Researcher: The target is the outer-membrane lipoprotein LolB from an unclassified Thiomonas.

Target sequence: MRSIDLTRRAAASLIVLALVGCATPRRVAVCPAAWSGRIAVTQGDAQHGLYGNFRLQLGKGGGSFDLLSPLGQTLAQARWNEARAQVDDGHGVREFASFEAMAQATIGLPLPRAALQDWVRGEPSAALPSTPLADGGFAQLGWDVRVEREAGRVRLLRASRATGEPARVSLVFDASCAQVK

Starting binder: SSSSSSSSSSRYAALIFYLRSNGLSDDKISMILAAMEAGDKKKLRSYLKRFLGEDDDDFVDAIYDDLEAGKDA

Predicted starting complex, target first:
Amino acid sequence: MRSIDLTRRAAASLIVLALVGCATPRRVAVCPAAWSGRIAVTQGDAQHGLYGNFRLQLGKGGGSFDLLSPLGQTLAQARWNEARAQVDDGHGVREFASFEAMAQATIGLPLPRAALQDWVRGEPSAALPSTPLADGGFAQLGWDVRVEREAGRVRLLRASRATGEPARVSLVFDASCAQVK
Amino acid sequence: SSSSSSSSSSRYAALIFYLRSNGLSDDKISMILAAMEAGDKKKLRSYLKRFLGEDDDDFVDAIYDDLEAGKDA
């Protein structure tokens, strides 16, 4: 359909290049900020864990995570930024020094905040060493992260700790990334 | 609970807590655990769909695979 046999001029090329070239890199450009689906976390011999529905929002330097019952009741709400995190599970608000400290204290999983932000997009954190794995996954921060994609978006993310105490995190995203408003 | 159920219950403790937290009765939890022990993913998916409204087979498979891996470890 785009067979251009008419007239092509440097102006058309310059306009297309200028539009594309003026786009600055964005860290939250495309599937920006809201994911939902299912979460499973296990530790040790699966004696400790967390299963449920989730909503995850990530923004600049922070985010929020809601744990929901299958019927949609909010069971817990977590919020964090670069400096602190908190969780409200209906028994009051608990404060933590970081997202990592909150995750360790509440579900026994010291997940780095920066790694979560990139990992949910199926990518390693660019600021840290990583090794490619099969199926579009990667090893980073002592975790093996594997992804399955549907229509270019992460459908299933499975992370397992490569050494030390066993831990597994599985995120099953709803059929498309939560389409942002 | 029987004397041997504590080792099996230990393996499924997180799953049991999740199921109870979402209001499932003990008999429904027992049906789900029996499907886990039998390795019957199809039955597990059916029970979680019926009892919890869980329509996501990939999530159910993730639960099964995590607990099966722990069973061998």

Modeller: All structures and binding effects discussed here are predicted by a model, and none is an experimental result.

Researcher: The first step combines L15I in the binder's first helix with F59S in its fourth. What happens?

Modeller: The calculation strongly disfavors it. L15 only grazes the target's Y51, whereas F59 rests against the target's R38 and V172. The variant cannot be placed reliably. Trading a broad aromatic ring for a small polar serine plausibly removes an anchor, though L15I may contribute. The starting design remains the parent, the one each new step builds on.

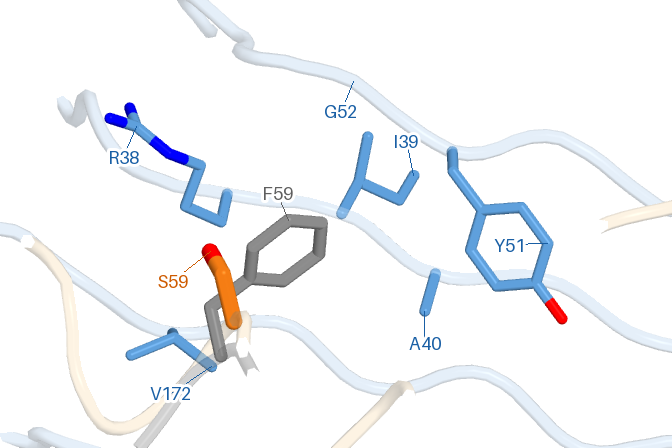
F59S near the target's R38, Y51 and V172, with the variant overlaid on the earlier pose, the old side chain gray, the new one orange and target residues blue. Throughout, dashed lines are the polar contacts of just the one model drawn; the description keeps to bonds found in a majority of the models.

Researcher: What about D61Y, in the fourth helix?

Modeller: It is disfavored. D61 has no lasting contact with the target, yet with tyrosine there the binding position becomes uncertain. The contacts offer no explanation, and the aspartate stays.

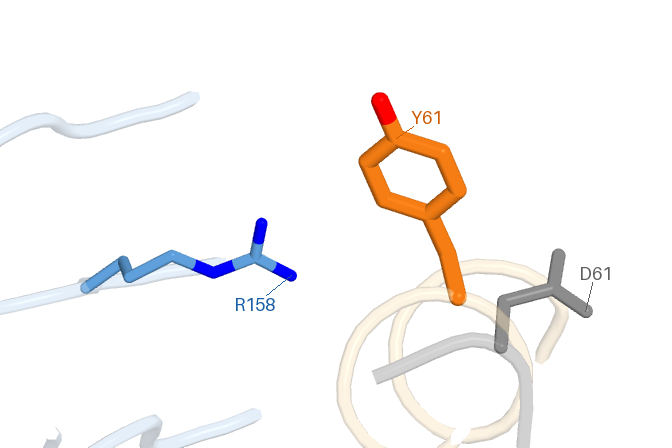
D61Y beside the target's R158.

Researcher: And D55Q, in a loop, with I63M in the fourth helix?

Modeller: This pair is favored and becomes the parent. Neither residue at 55 engages the target steadily. M63 lies against the target's Y51, as isoleucine does, and the binder's D66 gains a hydrogen bond to the target's S170. Flexible methionine may fit the ring more comfortably, but either substitution could be responsible.

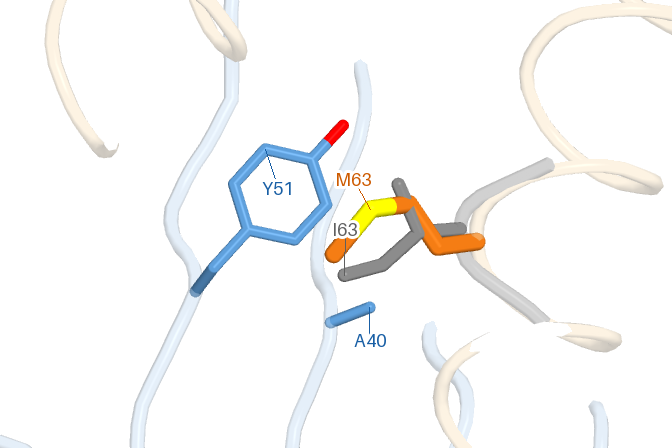
I63M with the target's A40 and Y51.

Researcher: Next come N22A and G23E, where the first helix runs into a loop.

Modeller: The calculation favors them, and both are carried forward. A22 keeps the asparagine's contact with the target's P70, while E23 reaches the target's L71, which glycine does not. Alanine suits a nonpolar proline ring, and glutamate's methylenes can lie against leucine, so both may help. Elsewhere, the binder's Y18 gains the target's G52, while F59 loses A40 and V172 and the D66 hydrogen bond disappears.

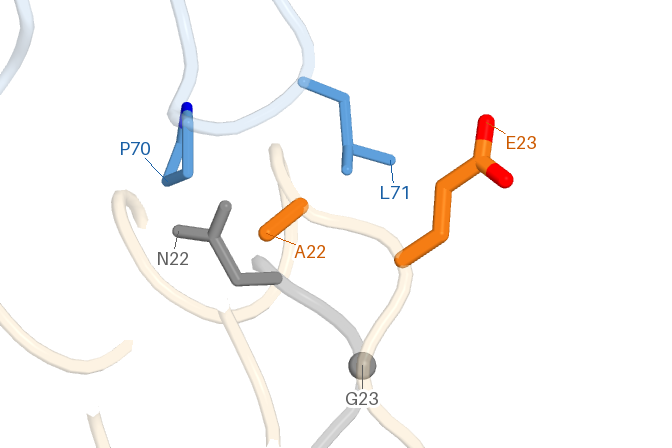
N22A and G23E alongside the target's P70 and L71.

Researcher: How do A14E and Y18W fare, both in the first helix?

Modeller: They are strongly disfavored, so the parent stands. A14 sits against the target's G49 and Y51, and Y18 against Y51, G52 and P70. After the change, the model finds no dependable way to dock the binder. Glycines let a partner come close to the target's backbone, and an added charge or a larger ring could spoil that fit.

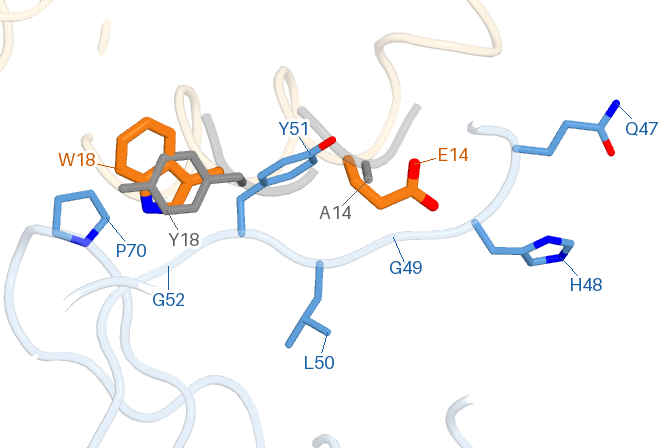
A14E and Y18W near the target's G49, Y51, G52 and P70.

Researcher: What does D65W do in the fourth helix?

Modeller: The calculation disfavors it, and it is dropped. D65 forms a salt bridge with the target's R158. Tryptophan instead leans on R158 and R168. Aromatic rings can pair well with arginine, but here that seems a poor exchange for a small acid beside positive charges.

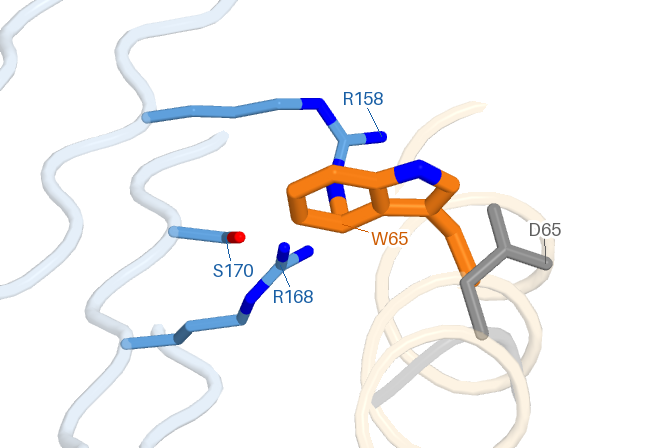
D65W with the target's R158, R168 and S170.

Researcher: And A62I, about a turn earlier in that helix?

Modeller: Strongly favored, and it gives the new parent. Alanine scarcely reaches the target's R158 and S170, whereas isoleucine settles against both and against L156. Its branched hydrocarbon probably fills spare room over these strands, meeting the leucine and the nonpolar stem of the arginine. The gain comes even though the binder's D65 loses its salt bridge to R158 and D58 loses contact with the target's V172.

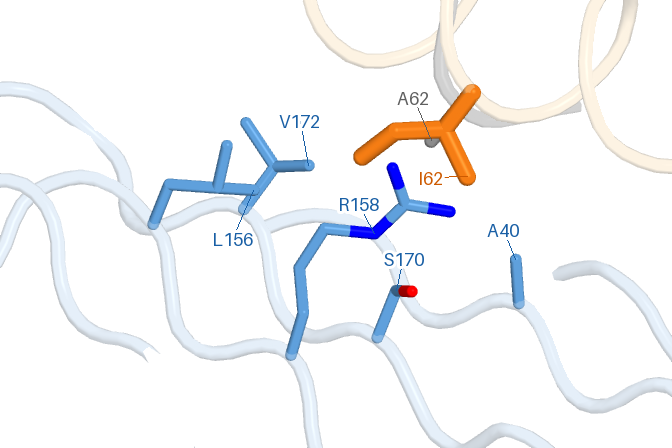
A62I among the target's L156, R158, S170 and V172.

Researcher: The next step pairs A14M with A69E, in the binder's fourth helix.

Modeller: That combination is disfavored and is not kept. M14 touches the same target residues as alanine, G49 and Y51. E69 makes a salt bridge with the target's R168, where alanine has no steady partner. The new charge pair looks reasonable, so crowding at 14 is a suspect, although this step cannot separate the two.

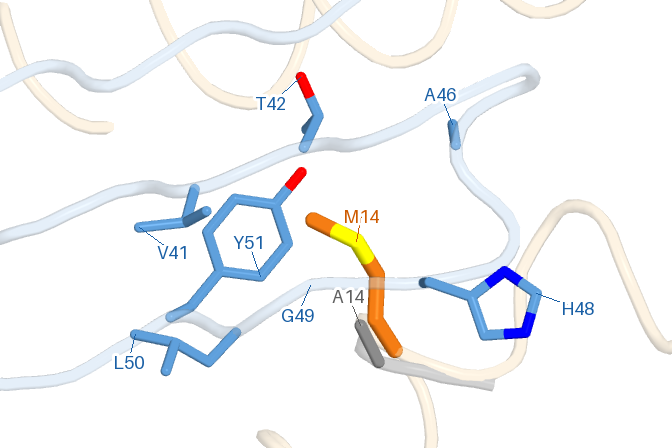
A14M near the target's G49, L50 and Y51.

Researcher: What about S21N in the first helix, with E68Q in the fourth?

Modeller: The calculation is essentially indifferent, so the parent stays. S21 skims the target's S69, P70, L71 and Q73, while N21 rests on the target's L75. Position 68 holds no contact as either residue. The salt bridge from the binder's E54 to the target's R38 is lost, and these changes are either minor or offset one another.

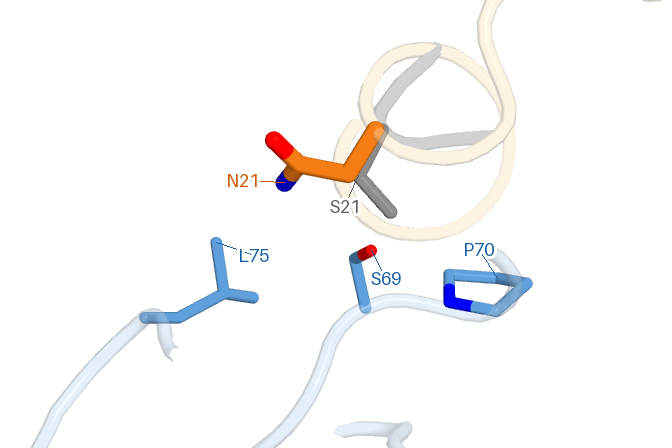
S21N beside the target's S69, P70 and L75.

Researcher: And A14R together with D66A?

Modeller: This step is strongly disfavored and discarded. R14 keeps the target's G49 and Y51, adds H48, and hydrogen bonds to the G49 backbone. A66 still touches the target's T42, but cannot make the aspartate's salt bridges to R158 and R168. The binder's F59 and M63 also leave the target's Y51. The lost charge pairs could matter, as could a long arginine propping the surfaces apart.

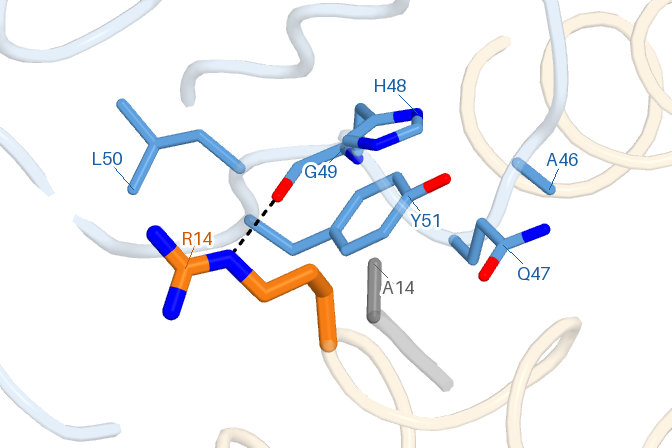
A14R with the target's H48, G49 and Y51.

Researcher: How does the binder take R11H, in the first helix, with M63F?

Modeller: The calculation strongly disfavors the pair. R11 brushes the target's A46 and Q47, and histidine brushes only A46. F63 meets the target's Y51 just as methionine does. A rigid ring may fit there less well, or the arginine may matter more than it appears, but the contacts do not account for so large a drop. The parent is unchanged.

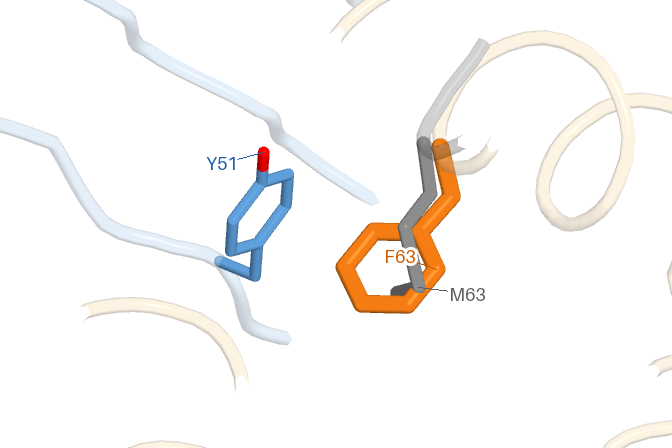
M63F next to the target's Y51.

Researcher: What if S21N comes with D65E?

Modeller: They are neither favored nor disfavored, and neither is kept. N21 again meets the target's L75. The longer E65 forms a salt bridge with the target's R158, which D65 lacks in this parent. An exposed charge pair competes with water, which may be why it brings no evident benefit.

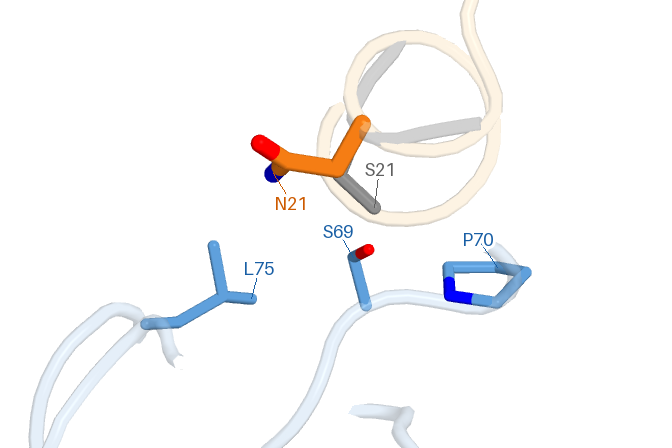
S21N near the target's S69, P70 and L75, with the old binder overlaid on the new pose.

Researcher: And A73Q, at the binder's C-terminus?

Modeller: It makes no appreciable difference to the calculation. Neither alanine nor glutamine holds a contact with the target, consistent with an end that lies outside the interface. The parent keeps its alanine.

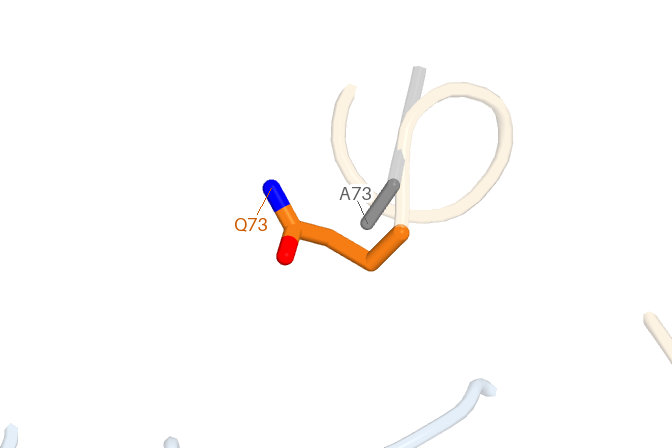
A73Q, with the old binder overlaid on the new pose and no target residue close enough to draw.

Researcher: What does A14M do alone?

Modeller: It is disfavored, so A14 stays. Methionine adds the target's L50 to G49 and Y51, and the binder's S10 gains a hydrogen bond to the target's Q47, while E54 loses its salt bridge with R38. This isolates a cost at 14. Since the steps containing glutamate or arginine there also lose ground, I infer that the position needs a small side chain.

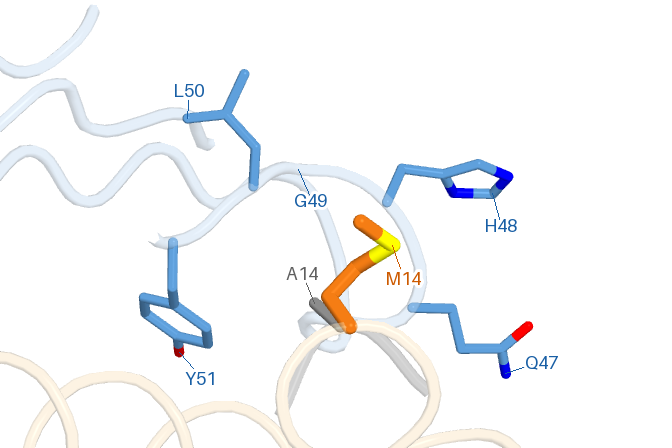
A14M with the target's Q47, G49, L50 and Y51.

Researcher: How about R11M with A22I?

Modeller: The calculation comes out strongly against them, and the parent stands. M11 has only a glancing contact with the target's A46, and I22 stays on the target's P70. Although the binder's L15 and F59 gain contacts, A14 loses the target's Y51, Y18 loses G52 and E23 loses L71. A bulkier residue at 22 may shift the first helix, though removing R11 could also be the cause.

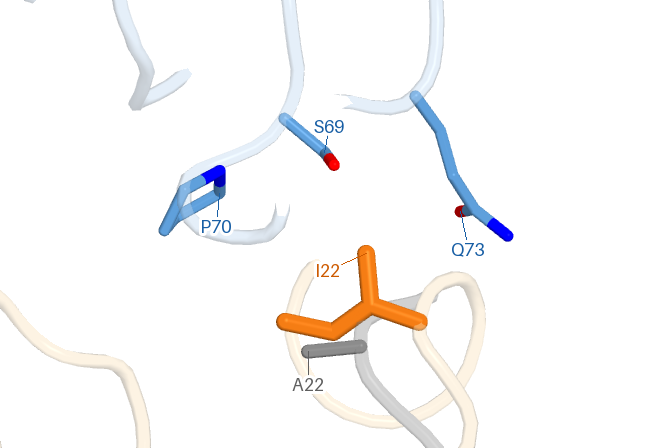
A22I near the target's S69, P70 and Q73, with the old binder overlaid on the new pose.

Researcher: And R11W with A22L?

Modeller: These are strongly disfavored as well, and dropped. W11 just grazes the target's Q47, and L22 keeps P70. The binder's D65 regains its salt bridge to the target's R158, but Y18 again comes away from G52. That would fit crowding at 22. However, every step replacing R11 also fares badly, and none changes it alone, so the blame stays unresolved.

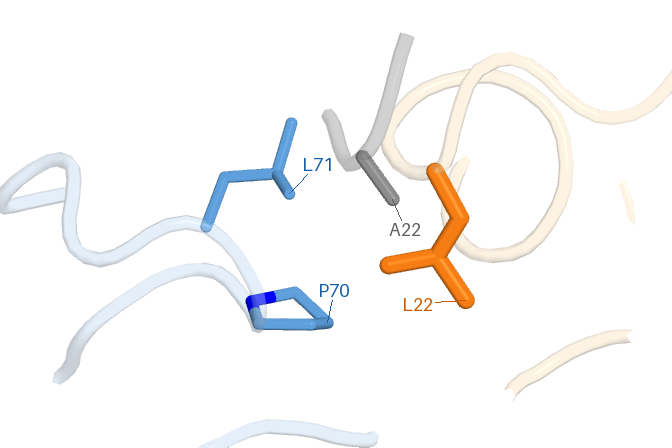
A22L beside the target's P70 and L71.

Researcher: Which design comes out best overall?

Modeller: The one carrying N22A, G23E, D55Q, A62I and I63M. The calculation strongly favors it over the start and models its interface with confidence.

Final binder: SSSSSSSSSSRYAALIFYLRSAELSDDKISMILAAMEAGDKKKLRSYLKRFLGEQDDDFVDIMYDDLEAGKDA

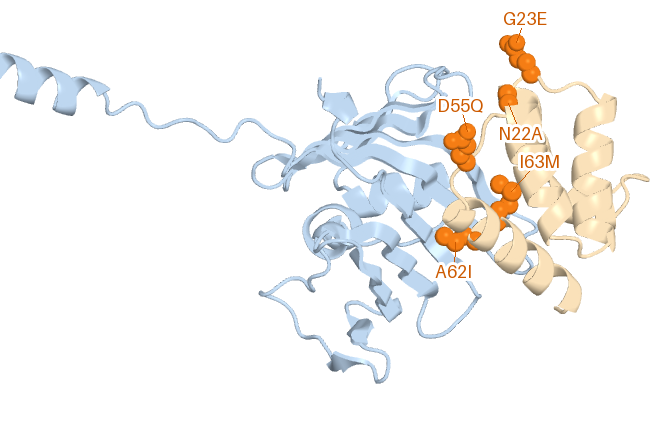
The whole final complex, with the target pale blue, the binder pale orange and side chains that differ from the start as orange spheres.

Researcher: So what does this target want from a binder?

Modeller: The predictions favor two helices fitted closely against its strands. The target's Y51 is central, contacted by the binder's A14, Y18, F59 and M63. They favor a small residue at 14, over the target's G49, and a branched hydrophobic one at 62, against L156, R158 and S170. Those positions have the clearest evidence, from single substitutions.

Paired substitutions suggest keeping tyrosine at 18, phenylalanine at 59, methionine at 63 and arginine at 11, with a small residue at 22 and glutamate at 23 against the target's P70 and L71. Acidic side chains complement the target's arginines in the model: E54 pairs with R38, D56 and D58 with R155, and D66 with R158 and R168.

The predictions argue against bulk at 14 and possibly 22, large aromatics at 61 and 65, and probably removing the acid at 66. They also give little reason to add contacts for their own sake, since extra salt bridges at the edge come with no net gain, while filling the space at 62 brings a large one.